Minibinder variants against a Peptoniphilaceae phage tail assembly chaperone

The target is a phage tail assembly chaperone from Peptoniphilaceae.

Target sequence: MALNAKELIKKRDLINQKKNKEIEIEVPDTGTFLFRLPTLEDYEDSEAYAKNRKKQILANNYLIHACCIEPNLRDEELLKEFECKEPVEIVDKIFMIGEITSIADTLVKKAGFDKDNIEVVDKIKN

Starting binder sequence: LEEIILEFQSRMSFANNLHYFRVQKAKDEGSAKLLIKAAEQYAESVKEATDDFIRALKEYARRYGN

Computed backbone of the complex, before any changes:
């Protein structure tokens, strides 16, 4: 039931992987996207990007673009095909606003709010 | 009309999430100054989102309402 020290050592790679978590998000009718978890710096950069363009809605777009690992949203052929002047524009081309918000919320929950997955097992009695 | 509401909701979500991270940094450093700054930045973000939302609603009502 409980882990001993040898078992914990064997789980070292899994523990390190959990701390450096990448997540896959399935977007219906579009596909699966791989993201890294956002940091405070990512959020500060996202706010600055949106302020510089005087369009605050773009903050979530920038965050998604910055955190997306696969596919590469900076690929020049991809950006040309979708007629993007700036790399962040691709996000509006491939996602609806509701999907953008949902993806951003999912990333935040995994980065900071996933504490509720810890459970106390209390089944010894009776 | 739905687009105006969704844009407001998206901006509020971003503002709330950024505020969460700023507060966590303030708590980690034990800094009341950082917490005050985070609160001021949040208040500014909420005001901007709300002002833009109200402006968009007034324009919508002018074009389609009475």

All structures and outcomes here come from computation, and none has been measured in an experiment.

The first candidate, E3Q, is predicted to enhance affinity. Near the start of the binder's first helix, E3 has no lasting contact with the target, and Q3 only grazes target I97. Other contacts appear along the helix: binder S10 meets target I97, binder N17 hydrogen-bonds to target D105, and binder F21 reaches target V108. The helix may be seated better, though the local contact does little to explain why. Q3 is carried forward.

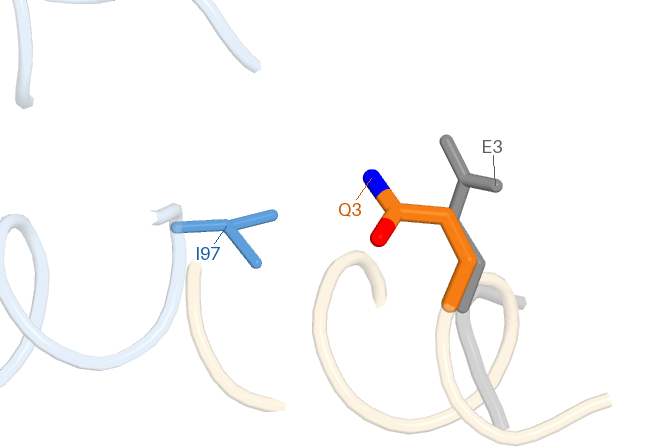
E3Q beside target I97, with the old side chain in gray, the new one in orange and the target in blue. Here and below, any dashes link polar atoms that lie close in one sampled model; a bond that most other predictions lack is treated as absent in the text.

S10D in the binder likely gives better binding than the best design so far. Serine hydrogen-bonds to target N60 and rests against I97. Aspartate keeps those contacts, adds a hydrogen bond to target T101, and packs against I57 and N60. The larger polar group probably helps by bridging N60 and T101, even though binder Y20 loses its contact with target G112. D10 is adopted.

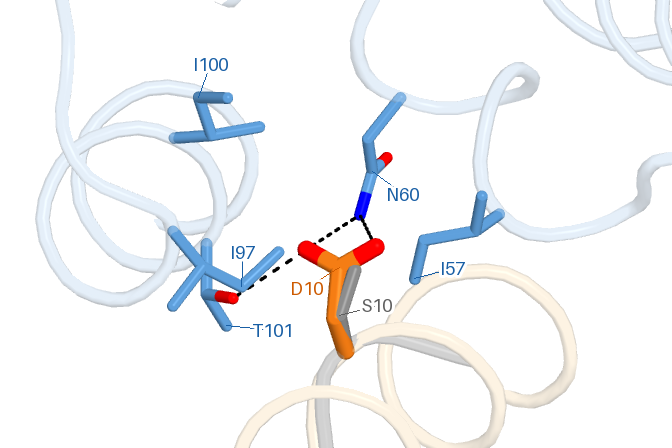
S10D among target I57, N60, I97, I100 and T101.

The candidate with D10N, R11K and Y20A looks like a better binder in the predictions. N10 keeps the aspartate's contacts without its charge, and K11 lies against target Q56 and I57 as arginine did. Y20 only brushed target K115, and A20 has no steady partner. The binder's second helix now engages target Q56, through backbone hydrogen bonds from S45 and A49 and packing from E48. That may explain the gain, but no single mutation can be credited. All three join the best design so far.

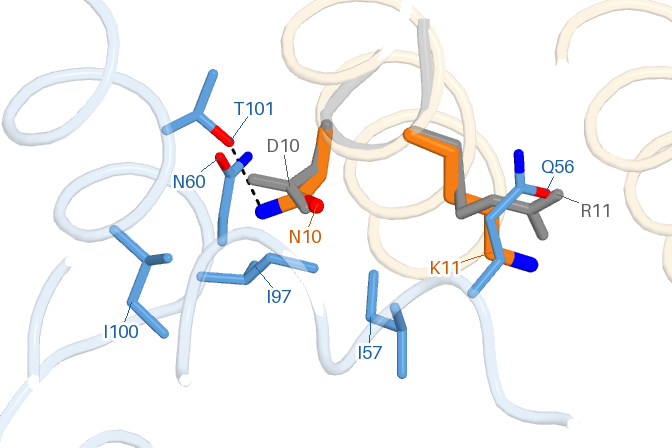
D10N and R11K with target Q56, I57, N60, I97 and T101.

With E7Y, L18N and A49Y, engagement with the target likely fades sharply. Binder E7 lay against target I57 and I97, L18 against target Y43 and E47, and A49 made a backbone hydrogen bond to target Q56. The variant has no reliable modelled placement, so its new contacts are unknown. Two bulky tyrosines or the loss of a hydrophobic leucine could be responsible. None of these mutations is kept.

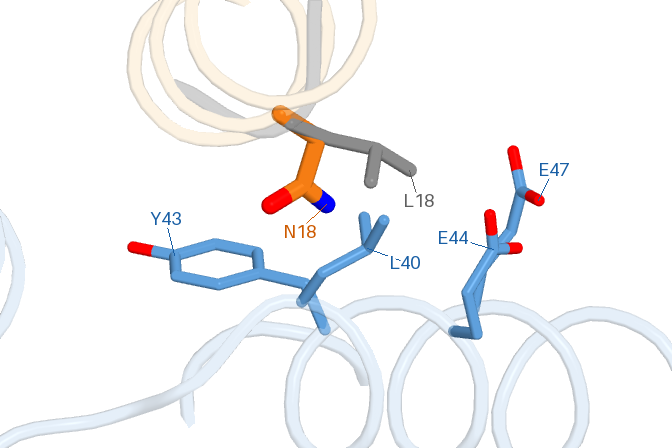
L18N laid onto the earlier design's pose, near target L40, Y43, E44 and E47.

The next change is F14I, and the predicted hold on the target is far looser. Binder F14 sits mid-helix against target Y43, S46, E47, A59 and N60. With isoleucine, the complex cannot be modelled with confidence. A shorter, branched side chain probably cannot fill the space that the flat ring occupies. F14 stays.

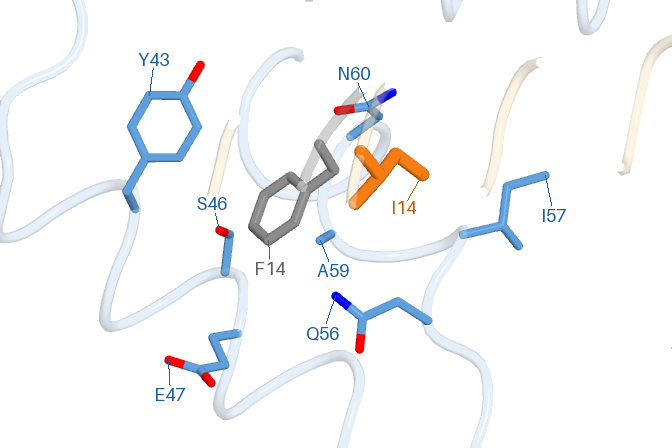
F14I surrounded by target Y43, S46, E47, A59 and N60.

Together, L6W, L18N and D52N are predicted to reduce affinity greatly. Binder L6 rested on target I97, L18 covered target Y43 and E47, and D52 on the second helix only skimmed target Q56. No dependable bound structure emerges. L18N now appears in two poor candidates, which casts suspicion on a polar residue there without isolating it. The set is dropped.

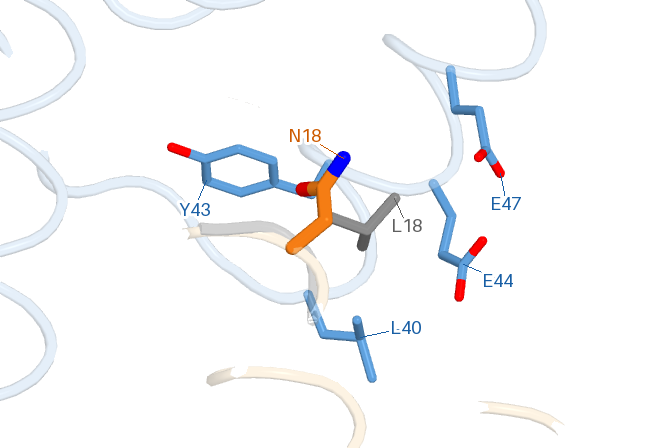
L18N from this candidate, superposed on the earlier design's pose beside target L40, Y43, E44 and E47.

F14L likely makes a much poorer binder than the best design so far. Leucine is hydrophobic and suits a helix better than isoleucine, yet no trustworthy arrangement replaces the ring's contacts around target Y43 and A59. This suggests that the site depends on aromatic shape or size as well as hydrophobicity. Phenylalanine is retained.

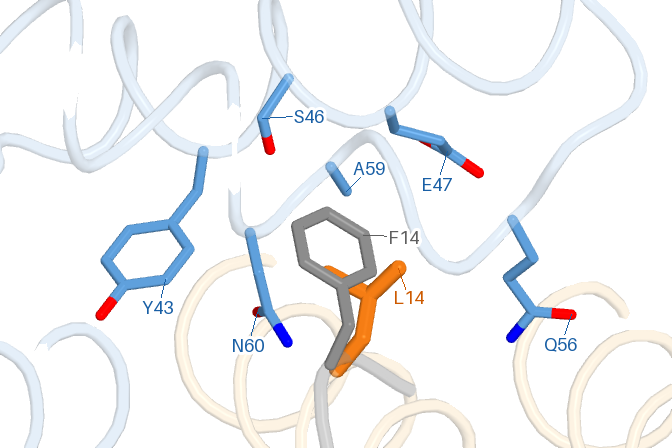
F14L with target Y43, S46, E47, Q56, A59 and N60.

The L18V, F21Y and A49G variant looks like a far worse binder in the model. Binder F21 nestled among target P38, T39, L40, Y43 and V108, a largely nonpolar patch that may not accommodate a hydroxyl. Valine also shortens the side chain facing target Y43 and E47, and glycine could loosen the second helix near target Q56. With the binding geometry uncertain, these possibilities cannot be separated, and the candidate is set aside.

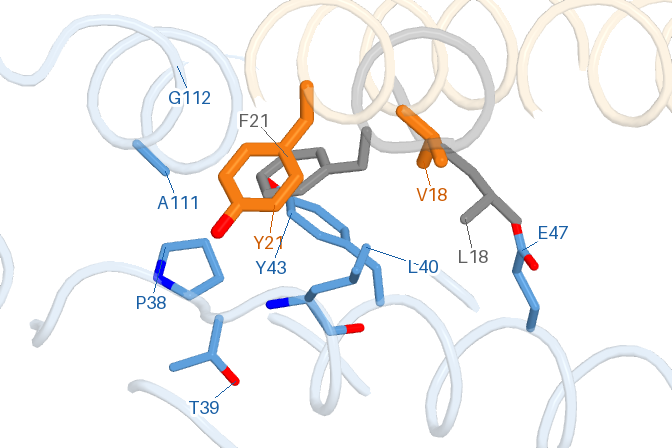
F21Y and L18V near target P38, T39, L40, Y43 and E47.

The N17I variant's engagement with the target likely falls off steeply. Binder N17 both packs against target Y43 and V108 and hydrogen-bonds to D105. Isoleucine's side chain cannot make that bond, which is a plausible cause, although there is no convincing bound model to check it against. N17 remains.

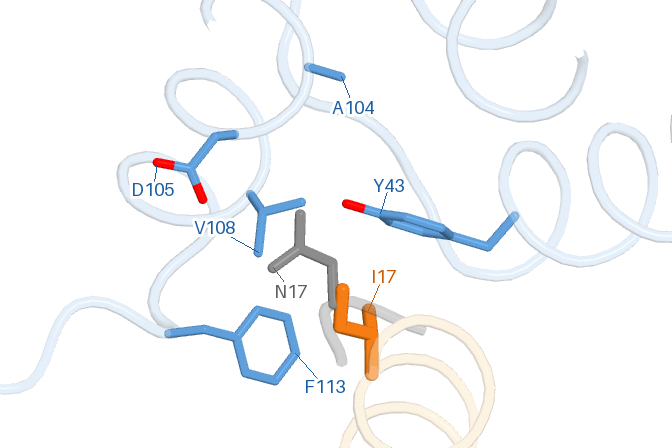
N17I beside target Y43, A104, D105 and V108.

With R22W, the binder's hold is expected to be much looser. Binder R22 forms salt bridges with target E44 and E47, whereas the tryptophan variant cannot be placed reliably. A bulky, neutral ring presumably leaves this acidic patch without its positive partner. Arginine is kept.

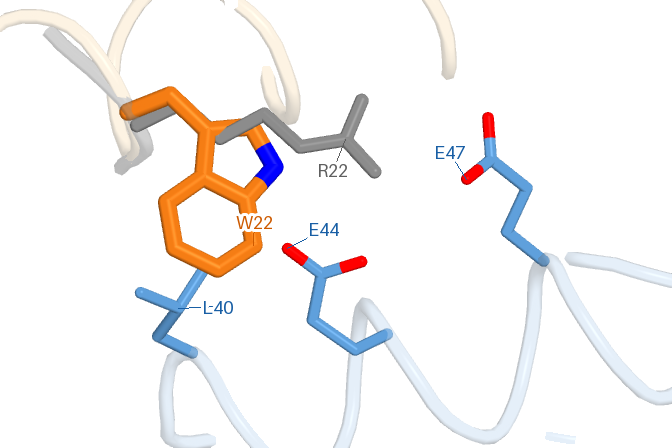
R22W overlaid on the earlier design's pose, with target L40, E44 and E47.

The combination of K11N, N17V and E48H is computed to be strongly affinity-reducing. Binder K11 and E48 both leaned on target Q56, with K11 also reaching I57, while N17 bonded to target D105. The new contacts are unresolved. Losing the polar group at position 17 would fit the N17I result, but the other mutations may contribute too. None is carried forward.

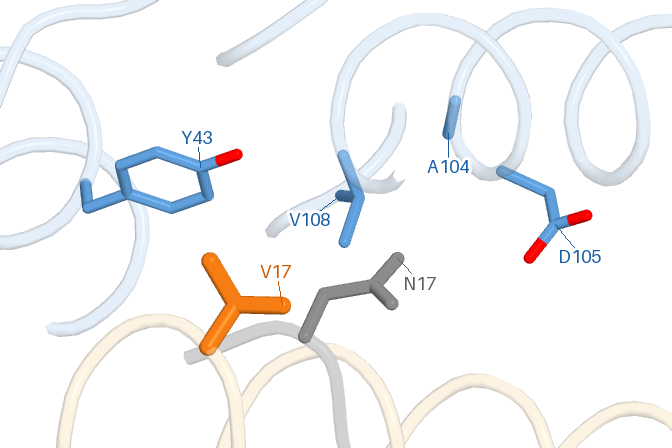
N17V with target Y43, A104, D105 and V108.

N10L in the binder likely gives far poorer binding than the best design so far. Leucine keeps the packing against target I57, N60 and I97 and the backbone hydrogen bond to N60, and adds packing against I100 and T101. However, the side-chain hydrogen bonds to N60 and T101 disappear, as does the bond from binder N17 to target D105. Extra nonpolar contact apparently does not make up for those polar links. N10 stays.

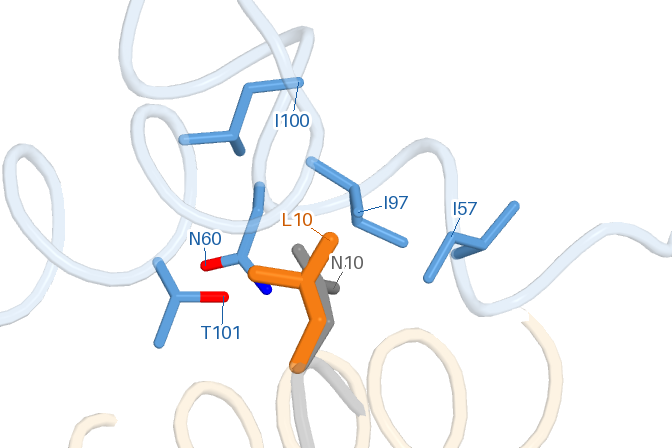
N10L among target I57, N60, I97, I100 and T101.

The F14M variant looks like a much worse binder in the predictions. Flexible methionine might seem able to adapt to the space between target Y43, E47 and N60, but no credible complex results. As with isoleucine and leucine, the likely shortcoming is the absence of a broad, rigid ring. The mutation is discarded.

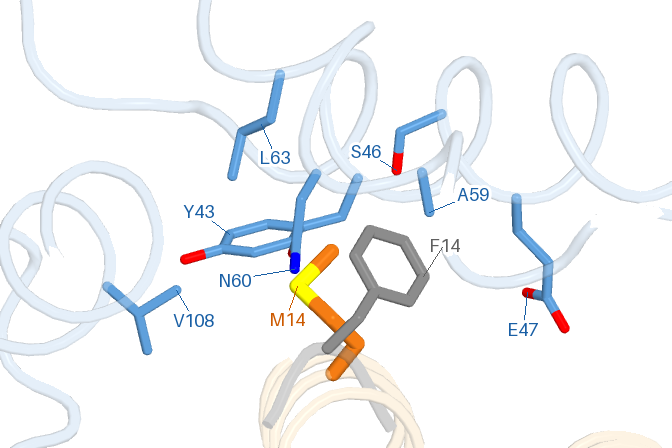
F14M near target Y43, S46, E47, A59 and N60.

With N17V, F21Q and K25Y, engagement likely weakens greatly. The mutations remove the side chain that bonded to target D105, put a polar amide where a ring met target L40, Y43 and V108, and replace the lysine lying along target L40. Any of these could matter, and the model is too uncertain to show new contacts. The best design so far is unchanged.

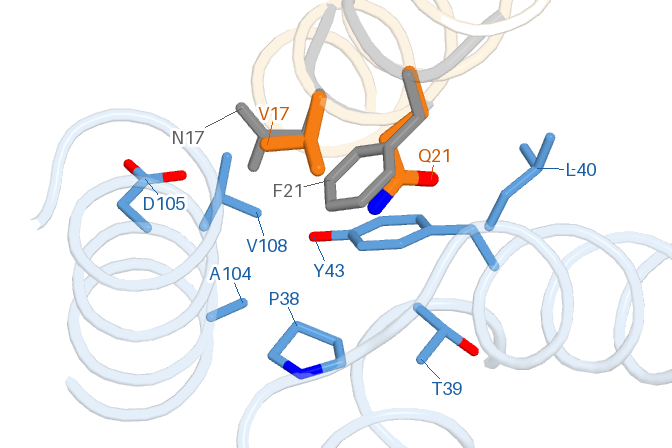
F21Q and N17V laid onto the earlier design's pose, with target P38, L40, Y43, D105 and V108.

The next candidate combines L6G, F14L and L18F, and its predicted hold is far looser. Glycine removes the side chain that met target I97, while positions 14 and 18 trade residues beside target Y43 and E47. No reliable placement is found. F14L was already damaging alone, and in this combination a ring one helical turn away does not rescue it. These mutations are dropped.

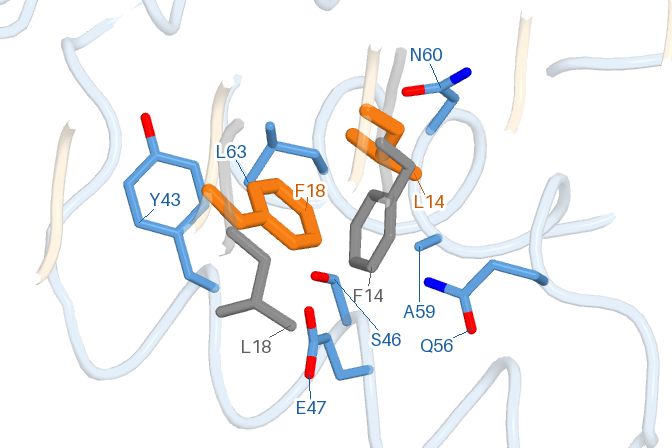
F14L and L18F with target Y43, S46, E47, A59 and N60.

L6P, S13M and R22M together are predicted to lower affinity sharply. The original binder residues supplied, respectively, packing against target I97, a hydrogen bond to D105, and salt bridges to E44 and E47. Proline tends to disrupt helices, and methionine is a poor substitute in either polar role. The bound structure is uncertain and the blame cannot be divided. None of the three is kept.

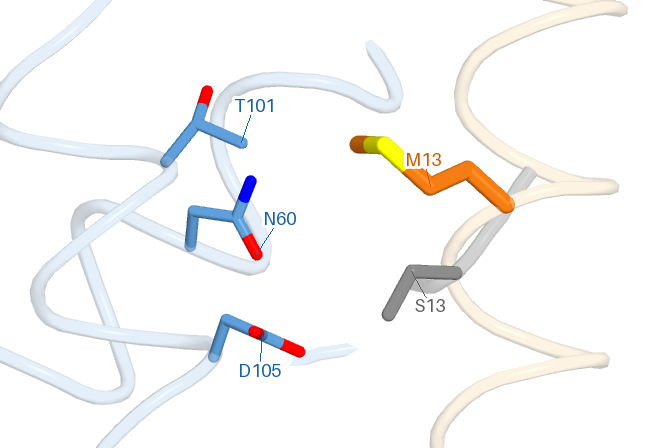
S13M near target N60, T101 and D105.

The best design overall is the third candidate, which differs from the start by E3Q, S10N, R11K and Y20A. It has a confidently modelled interface and is predicted to bind far better than the starting design.

Final binder sequence: LEQIILEFQNKMSFANNLHAFRVQKAKDEGSAKLLIKAAEQYAESVKEATDDFIRALKEYARRYGN

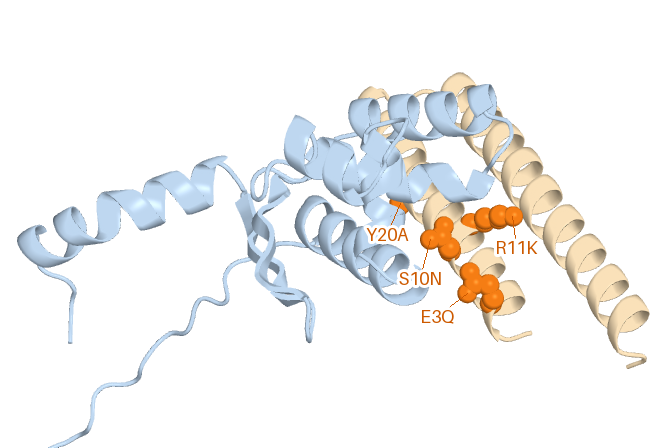
The whole final complex, with the target in pale blue, the binder in pale orange and the side chains that differ from the start as orange spheres.

Against this target, the predictions favor a binder whose first helix combines aromatic packing with well-placed polar groups. The clearest preferences are phenylalanine at 14 against target Y43 and its neighbors, a compact hydrogen-bonding residue at 10 bridging target N60 and T101, asparagine at 17 for target D105, and positively charged arginine at 22 for target E44 and E47. At the edge, glutamine is favored over glutamate at binder position 3.

Binder L6, L18 and F21 add hydrophobic packing, S13 bonds to target D105, and E7, K11 and K25 line the interface, while S45, E48 and A49 on the second helix meet target Q56. None of these was changed alone, so their individual requirements are less certain. The predictions argue against replacing the ring at 14 with a nonaromatic hydrophobic side chain, and against trading the hydrogen bonds or salt bridges at 10, 17 and 22 for hydrophobic bulk.